# Mutating a nanobody against an HxlR-type protein

The target is a bacterial HTH hxlR-type domain-containing protein: MEYSKDQFNCPVEATLFLIGGKYKPLILWYLIEKPLHYMELQRMIPKATPKMLSQQLHDLEECGMLHREVIPAKPPRTLYSLTRFGRSVIPVLDAMCDWGADFLDGLDIQPPCCTKKPAGEP

The starting nanobody, numbered sequentially: QVQLQESGGGLVQPGGSLRLSCAASGFTSDDYTMSWVRQAPGEGREWVSSIYSDDGSTFYAKSVKGRFTIARDNVKNTLYLLMDSLKSDDTAVYYCAKWTWTSDGYEVSWGQGTQVTVSS

Predicted structure:
Amino acid sequence: MEYSKDQFNCPVEATLFLIGGKYKPLILWYLIEKPLHYMELQRMIPKATPKMLSQQLHDLEECGMLHREVIPAKPPRTLYSLTRFGRSVIPVLDAMCDWGADFLDGLDIQPPCCTKKPAGEP
Amino acid sequence: QVQLQESGGGLVQPGGSLRLSCAASGFTSDDYTMSWVRQAPGEGREWVSSIYSDDGSTFYAKSVKGRFTIARDNVKNTLYLLMDSLKSDDTAVYYCAKWTWTSDGYEVSWGQGTQVTVSS
């Protein structure tokens, strides 16, 4: 993907362009631990429609943050993993989590996202 | 055939340190990541840290960041977890895991676990 000199007025705008969206940060976040198949990501983000999840996975792959591999099976399974470029965004995700956790703590809400999922099923 | 074996667990006081080791049969170009995962009594497993085989980059769970260090020795085929500033919440069985590419996708190998107990 190529970018024009005038495409971004601010570095924050560039970050939003790459990882902005309803589920892109969550997709990247869940891939930190291990590669995940499409159905595992769908189970972890149940509010995403299949169309929305597929589009955001495609966008992240297209900008070079994800590697996608089709595994021969019945039915075929798609496996996603972070590229080196995708991993470079993790400090931003950490900061988002830290700020969000403090915000939610002020509301007495404790979501499971920041306590890290078990290696098995959530 | 045992592929991964953890050691180095034990009883330690809060604020103490431990080094866990995970002996592997070998590291190959098909390796993707190695990880530490822990399981506290009555809880599910919790990811702790990973090291990527391609560039050696490391990542940590928020609960351990700044206190734990993951490292890999390719000569000894050993993964380490250096644990400093231990807290009672770190009490768990610690497992190492290795994710590798296969012809059918990815495969994970788990060790047997080593107990870490942090008590005052």
């Amino acid at each position: 993907m190529e970018y024009s000199k005038d495409q971004f007025n601010c570095p924050v705008e560039a970050t939003l362009f790459l990882i902005g969206g309803k589920y892109k940060p969550l997709i990247l976040w869940y891939l930190i631990e291990k590669p995940l198949h499409y159905m595992e990501l769908q189970r972890m983000i149940p509010k995403a429609t299949p169309k929305m999840l597929s589009q955001q996975l495609h966008d992240l792959e297209e900008c070079g943050m994800l590697h996608r591999e089709v595994i021969p099976a019945k039915p075929p399974r798609t496996l996603y993993s972070l590229t080196r470029f995708g991993r470079s965004v993790i400090p931003v995700l950490d900061a988002m989590c830290d700020w969000g956790a403090d915000f939610l703590d002020g509301l007495d809400i404790q979501p499971p996202c920041c306590t890290k999922k078990p290696a098995g099923e959530p | 055939q045992v592929q991964l074996q953890e050691s180095g667990g034990g009883l330690v006081q809060p604020g103490g340190s431990l080094r866990l080791s995970c002996a592997a049969s070998g590291f190959t170009s098909d390796d993707y990541t190695m990880s530490w995962v822990r399981q506290a009594p009555g809880e599910g497993r919790e990811w702790v840290s990973s090291i990527y085989s391609d560039d050696g980059s490391t990542f940590y769970a928020k609960s351990v960041k700044g206190r734990f260090t993951i490292a890999r020795d390719n000569v000894k085929n050993t993964l380490y977890l250096l644990m400093d500033s231990l807290k009672s919440d770190d009490t768990a069985v610690y497992y190492c895991a290795k994710w590798t590419w296969t012809s059918d996708g990815y495969e994970v190998s788990w060790g047997q676990g080593t107990q870490v107990t942090v008590s005052s």

All structures and effects on binding here are computed predictions, not measurements.

## Asp104Gly + Tyr106Trp + Val108Glu

In the binder's CDR3 loop, Tyr106 rests on target Pro35 and Leu79, Asp104 grazes target Ile71, and Val108 has no steady partner. Is this variant likely to gain or lose affinity?

It is predicted to gain, and replaces the start as the reference. Trp106 and Gly104 keep the same partners, and Glu108 finds none, so the contacts leave the gain unexplained.

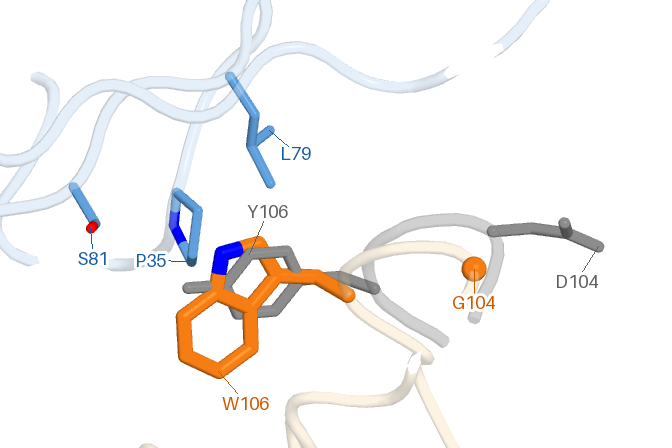
Tyr106Trp and Asp104Gly (old side chains gray, new orange) near target Pro35, Leu79 and Ser81 (blue). In every panel, a dashed line is a polar contact in that particular model; the text counts only contacts that most of the models share.

## Asp54Ser + Phe59Val

In CDR2, Asp54 forms a salt bridge with target Arg87, while Phe59 lies against target Ile32, Arg87 and Ile90. What happens to affinity when both change?

Predicted affinity falls sharply, and no reliable binding pose emerges. Losing the charge pair, shrinking the hydrophobic side chain, or both could be responsible.

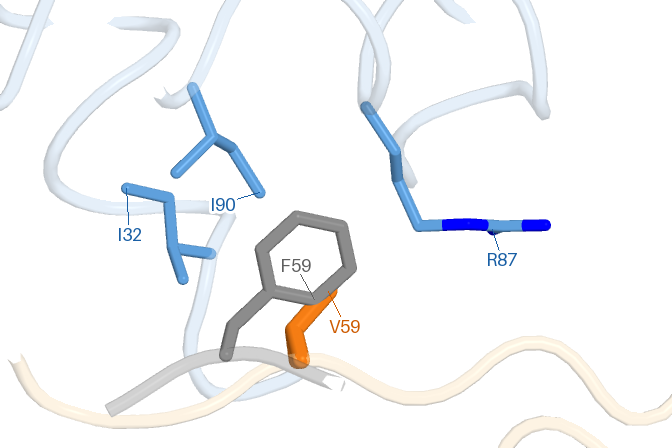
Phe59Val beside target Ile32, Arg87 and Ile90.

## Tyr32Ser + Phe59Met

Tyr32, in CDR1, touches target Pro35 and Ser81 and hydrogen-bonds to the target's Leu82 backbone. Binder Phe59 covers target Ile32, Arg87 and Ile90. Would ordering this variant give a better binder?

No, a much worse one is predicted, with no dependable placement. Serine has little of tyrosine's reach, and flexible methionine may substitute poorly for a flat ring.

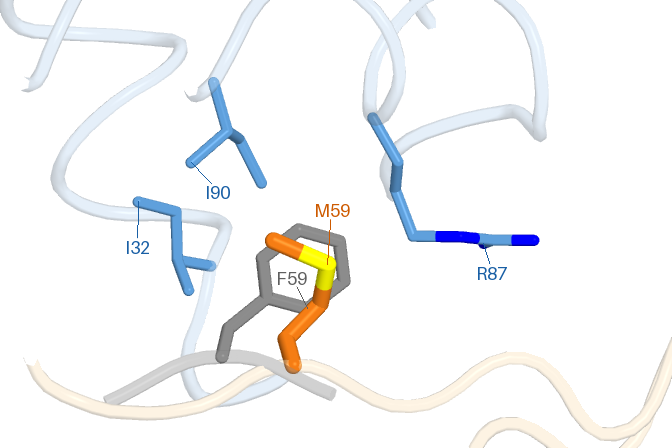
Phe59Met beside target Ile32, Arg87 and Ile90.

## Phe59Lys + Gly104Phe

Binder Phe59 sits on that same patch, and Gly104 brushes target Ile71. Which binds more strongly, variant or reference?

The reference, by a wide predicted margin. The variant's pose is uncertain. Lysine would bring positive charge near target Arg87, though the added bulk in CDR3 may also hurt.

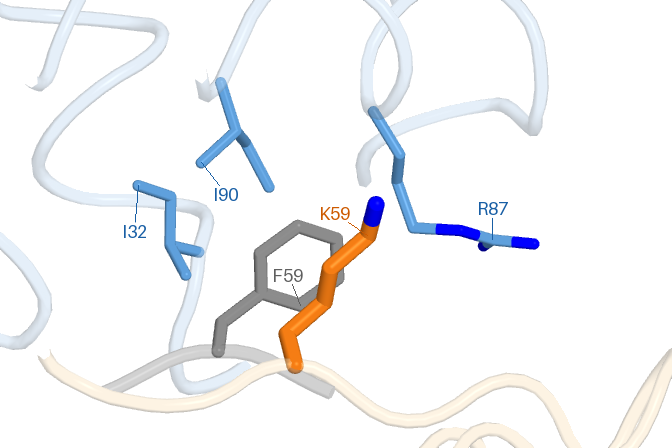
Phe59Lys beside target Ile32, Arg87 and Ile90.

## Asp54Glu + Trp99Tyr + Glu108Val

Binder Asp54 pairs with target Arg87. In CDR3, Trp99 leans on target Lys34 and Pro35, while Glu108 lacks a steady contact. Tighter or looser binding?

Much looser, in the prediction, with no settled pose. Glutamate keeps the charge but may be too long for the salt bridge, although none of the three mutations can be singled out.

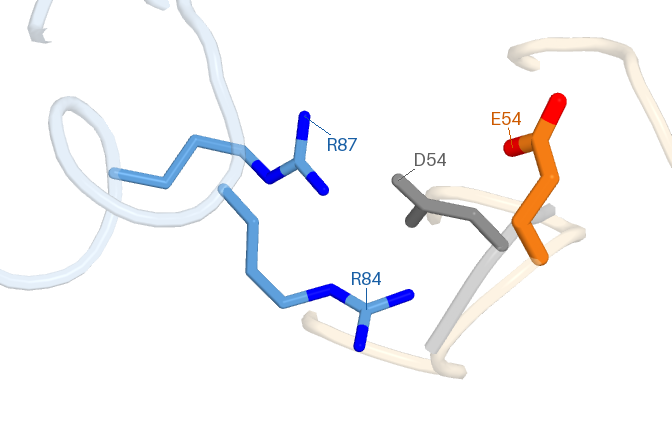
Asp54Glu, laid onto the reference pose, near target Arg84 and Arg87.

## Asp54Thr + Ser57Tyr + Trp101Glu

Binder Asp54 bridges to target Arg87, which nearby Ser57 of CDR2 skims. Trp101, in CDR3, contacts target Glu69. Does binding drop?

Yes, predicted binding drops steeply, leaving no trustworthy pose. Threonine cannot form the salt bridge, and the new glutamate may repel target Glu69.

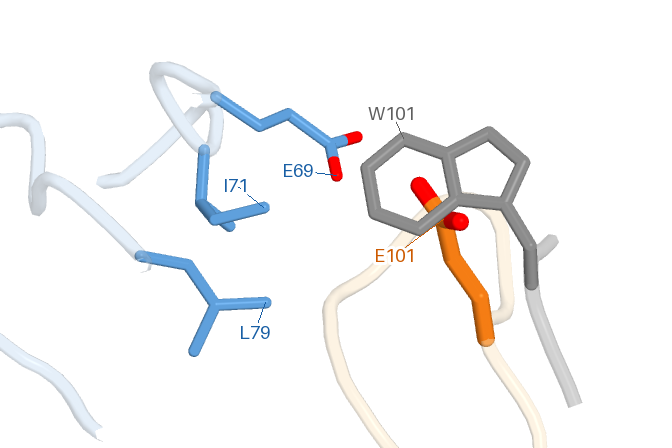
Trp101Glu near target Glu69, Ile71 and Leu79.

## Tyr32Val + Trp99Tyr

Binder Tyr32 meets target Pro35, Ser81 and the Leu82 backbone, and binder Trp99 covers target Lys34 and Pro35. Is a gain or loss of affinity likely?

A gain is predicted, making this the new reference. Val32 keeps only target Pro35, while Tyr99 stays against target Lys34 and hydrogen-bonds to target Glu33. Binder Ser35 and Tyr52 gain hydrogen bonds to the target backbone at Glu33 and Leu31, respectively, and Trp101 reaches target Ile71. The smaller side chains may let the loops settle closer.

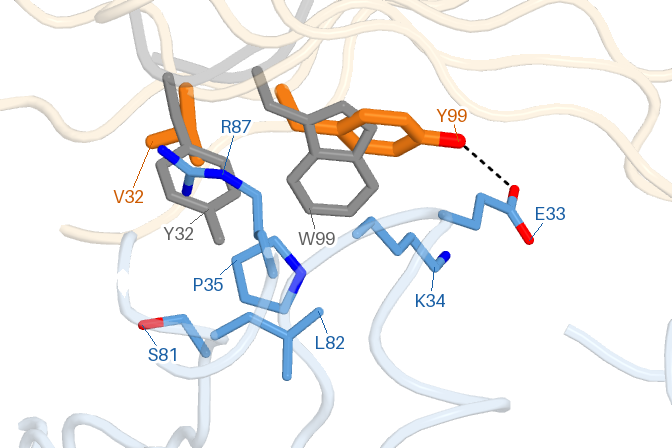
Tyr32Val and Trp99Tyr among target Glu33, Lys34, Pro35, Ser81 and Leu82.

## Asp55Tyr + Trp106Ile

Asp55, in CDR2, forms salt bridges with target Arg84 and Arg87. Binder Trp106 lies on target Pro35 and Leu79. What happens to affinity?

Computed affinity plunges, and the binder has no clear placement. The arginines lose an acidic partner and the hydrophobic patch loses a ring, and either could matter.

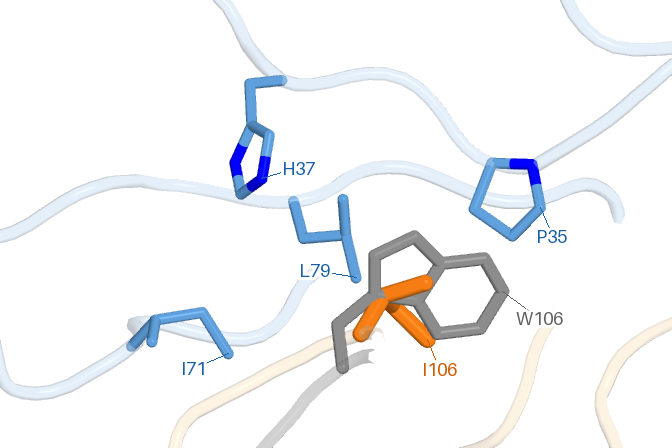
Trp106Ile near target Pro35, His37, Ile71 and Leu79.

## Tyr99Trp + Trp106Arg

Binder Tyr99 engages target Glu33 and Lys34, and binder Trp106 covers target Pro35 and Leu79. Would this be a better binder?

No, it is predicted to be far worse, without a convincing pose. Losing the hydroxyl that can bond to target Glu33 may contribute, but arginine's share is unclear.

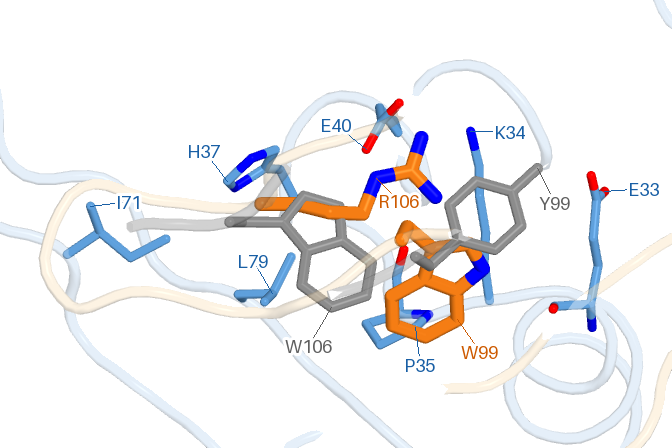
Trp106Arg and Tyr99Trp, laid onto the reference pose, near target Glu33, Lys34, Pro35 and Leu79.

## Ser35Gly + Tyr52Phe

Ser35, in CDR1, hydrogen-bonds to the target backbone at Glu33, as CDR2's Tyr52 does at Leu31 and Ile32. Which binds more strongly, variant or reference?

The reference is predicted to be stronger. Phe52 retains tyrosine's packing against target Arg87, but those hydrogen bonds vanish and binder Val32 loses target Pro35. The two hydroxyls probably help anchor this stretch of backbone.

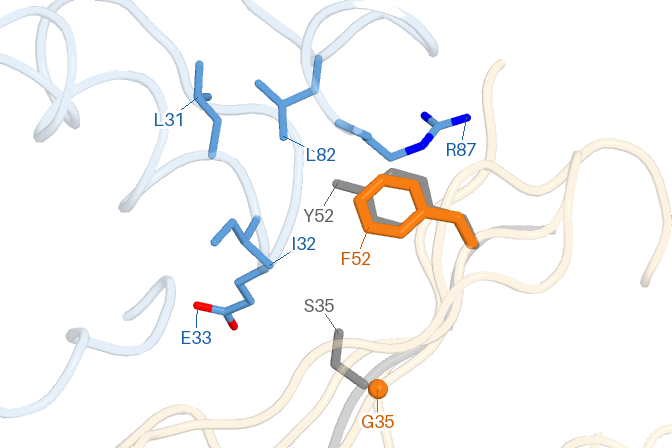
Tyr52Phe and Ser35Gly near target Leu31, Ile32, Glu33 and Arg87.

## Thr33Asn + Ser50Tyr

Thr33, in CDR1, lightly contacts target Glu33 and Lys34. Ser50, in CDR2, nestles against that glutamate and hydrogen-bonds to its backbone. Tighter or looser?

Far looser, as modelled, with the pose unresolved. Tyrosine may be too large for the space serine occupies.

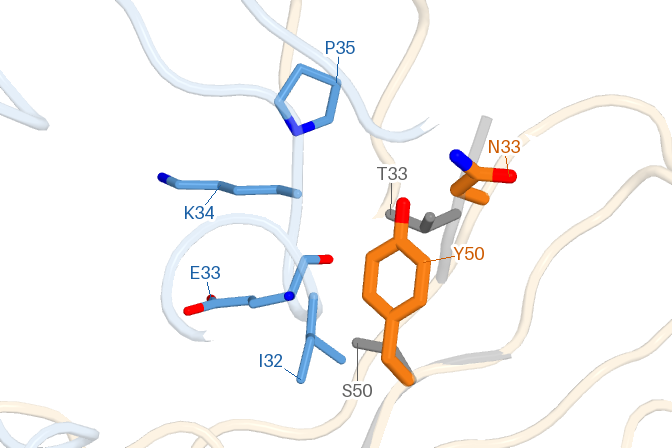
Ser50Tyr and Thr33Asn, laid onto the reference pose, near target Ile32, Glu33 and Lys34.

## Tyr99Asp + Glu108Arg

Binder Tyr99 hydrogen-bonds to target Glu33, and binder Glu108 now has a salt bridge to target Lys34. Does binding drop?

Yes, a large drop is predicted, and no reliable pose remains. Both mutations could set like charges together: aspartate by target Glu33, arginine by target Lys34.

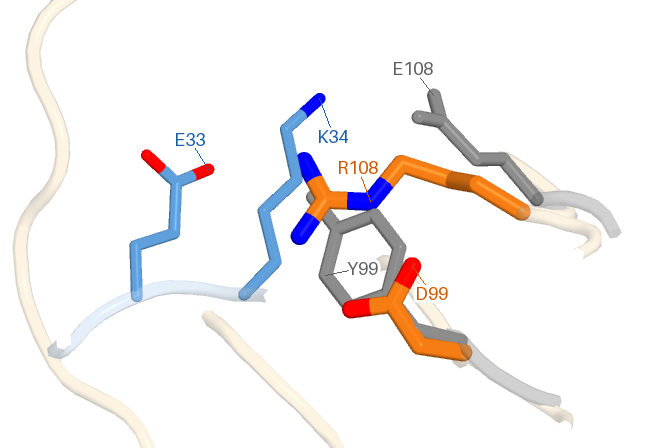
Glu108Arg and Tyr99Asp, laid onto the reference pose, near target Glu33 and Lys34.

## Thr33Val + Trp106Tyr

Binder Thr33 grazes target Glu33 and Lys34, while binder Trp106 rests on target Pro35 and Leu79. Is affinity likely to be gained or lost?

Gained, by the prediction, and this variant becomes the reference. Tyr106 keeps the same partners, and Val33 skims target Ile32 through Pro35. Framework Trp47 picks up target Trp29, although binder Ser50 loses its hydrogen bond and Trp101 loses target Ile71. With such mixed changes, the contacts offer no clear explanation.

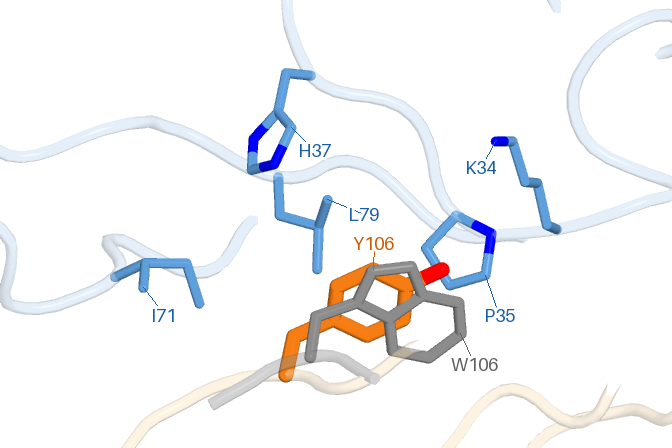
Trp106Tyr near target Pro35, His37, Ile71 and Leu79.

## Tyr52Trp + Tyr99Asp + Tyr106Gln

Binder Tyr52 bonds to the target backbone at Leu31 and Ile32, Tyr99 to target Glu33, and Tyr106 covers target Pro35 and Leu79. What happens to affinity?

It is predicted to fall heavily, with no credible pose. Tryptophan lacks the hydroxyl, aspartate may repel target Glu33, and glutamine offers less hydrophobic surface, so all three could contribute.

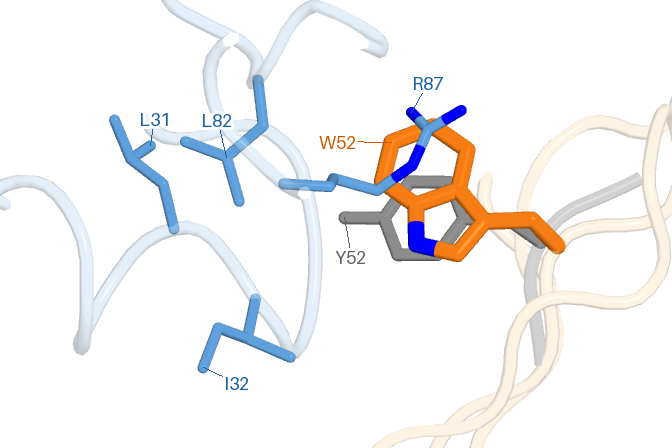
Tyr52Trp, laid onto the reference pose, near target Leu31, Ile32 and Arg87.

## Tyr99Trp + Trp101Phe + Tyr106Arg

In CDR3, Tyr99 meets target Glu33 and Lys34, Trp101 target Glu69 and Leu79, and Tyr106 target Pro35 and Leu79. Would ordering this give a better binder?

No, a worse one is expected. Trp99 lies on target Lys34 and Pro35, and Phe101 on target Pro35, Leu79 and Ser81. Arg106 keeps tyrosine's partners, adding a hydrogen bond to the target's Pro35 backbone and a salt bridge to target Glu40. These gains apparently cannot offset losing the hydrogen bond to target Glu33, Glu108's bridge to target Lys34 and Trp47's contact with target Trp29.

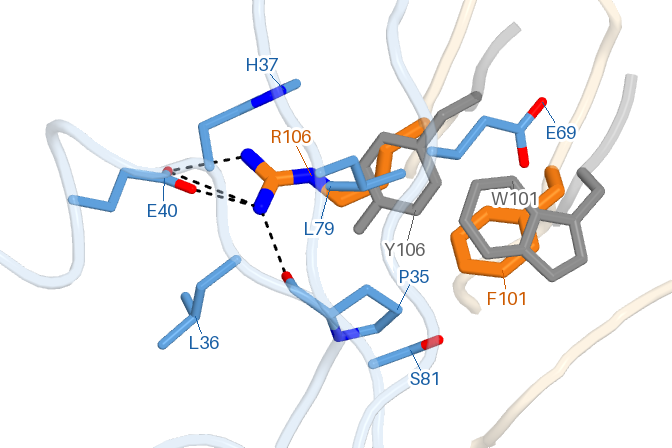
Tyr106Arg and Trp101Phe near target Pro35, Glu40, Glu69, Leu79 and Ser81.

## Ser35Met + Ser50Glu

Binder Ser35 bonds to the target's Glu33 backbone, and binder Ser50 just reaches target Ile32 and Glu33. Which binds more strongly, variant or reference?

The reference is predicted to be far stronger, and the variant cannot be placed reliably. Both longer side chains may crowd target Glu33, and the new glutamate could repel it.

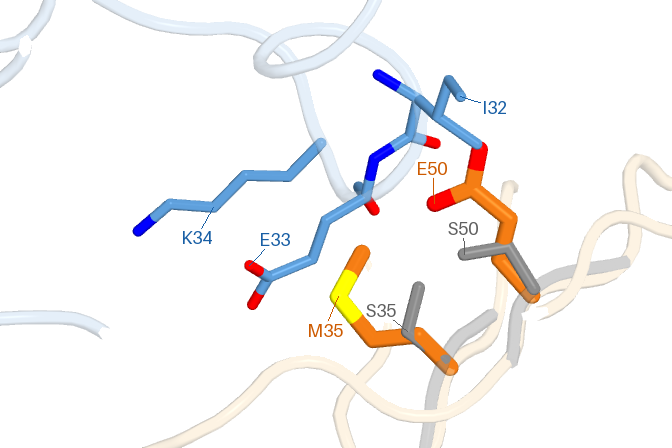
Ser50Glu and Ser35Met, laid onto the reference pose, near target Ile32, Glu33 and Lys34.

## Tyr32Val + Thr33Val + Trp99Tyr + Asp104Gly + Val108Glu

The best design is the Thr33Val + Trp106Tyr variant, which carries these five changes from the start, with position 106 back at tyrosine. It is predicted to bind far better than the starting nanobody, with moderate confidence in the interface.

Its sequence: QVQLQESGGGLVQPGGSLRLSCAASGFTSDDVVMSWVRQAPGEGREWVSSIYSDDGSTFYAKSVKGRFTIARDNVKNTLYLLMDSLKSDDTAVYYCAKYTWTSGGYEESWGQGTQVTVSS

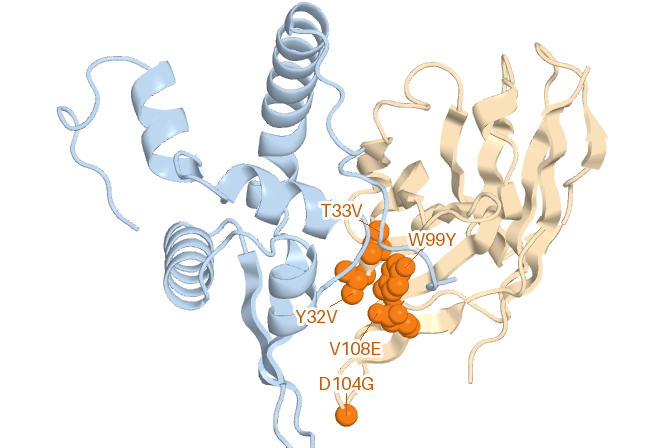
The final complex, target pale blue and binder pale orange, with side chains that differ from the start as orange spheres.

## What this target wants

Every variant combines mutations, so individual preferences are inferences. In CDR2, the predictions favor aspartates at 54 and 55 facing the target's Arg84 and Arg87 patch, and Phe59 over target Ile32 and Ile90. Around target Leu31 to Glu33, they favor hydroxyls from binder Ser35, Tyr52 and Tyr99, with compact side chains at binder positions 32, 33 and 50.

In CDR3, they favor aromatic Trp101 and Tyr106 against the target's Pro35, Glu69 and Leu79 surface, and Glu108 opposite target Lys34. The framework contacts are untested, but include Trp47 on target Trp29, Ile32 and Glu33, and salt bridges from binder Lys62, Lys65 and Glu43 to target Asp98, Asp94 and Lys116, respectively.

The predictions disfavor removing the CDR2 aspartates or Phe59's ring, stripping the anchoring hydroxyls, adding bulk or negative charge beside target Glu33, and placing positive charge opposite target Lys34.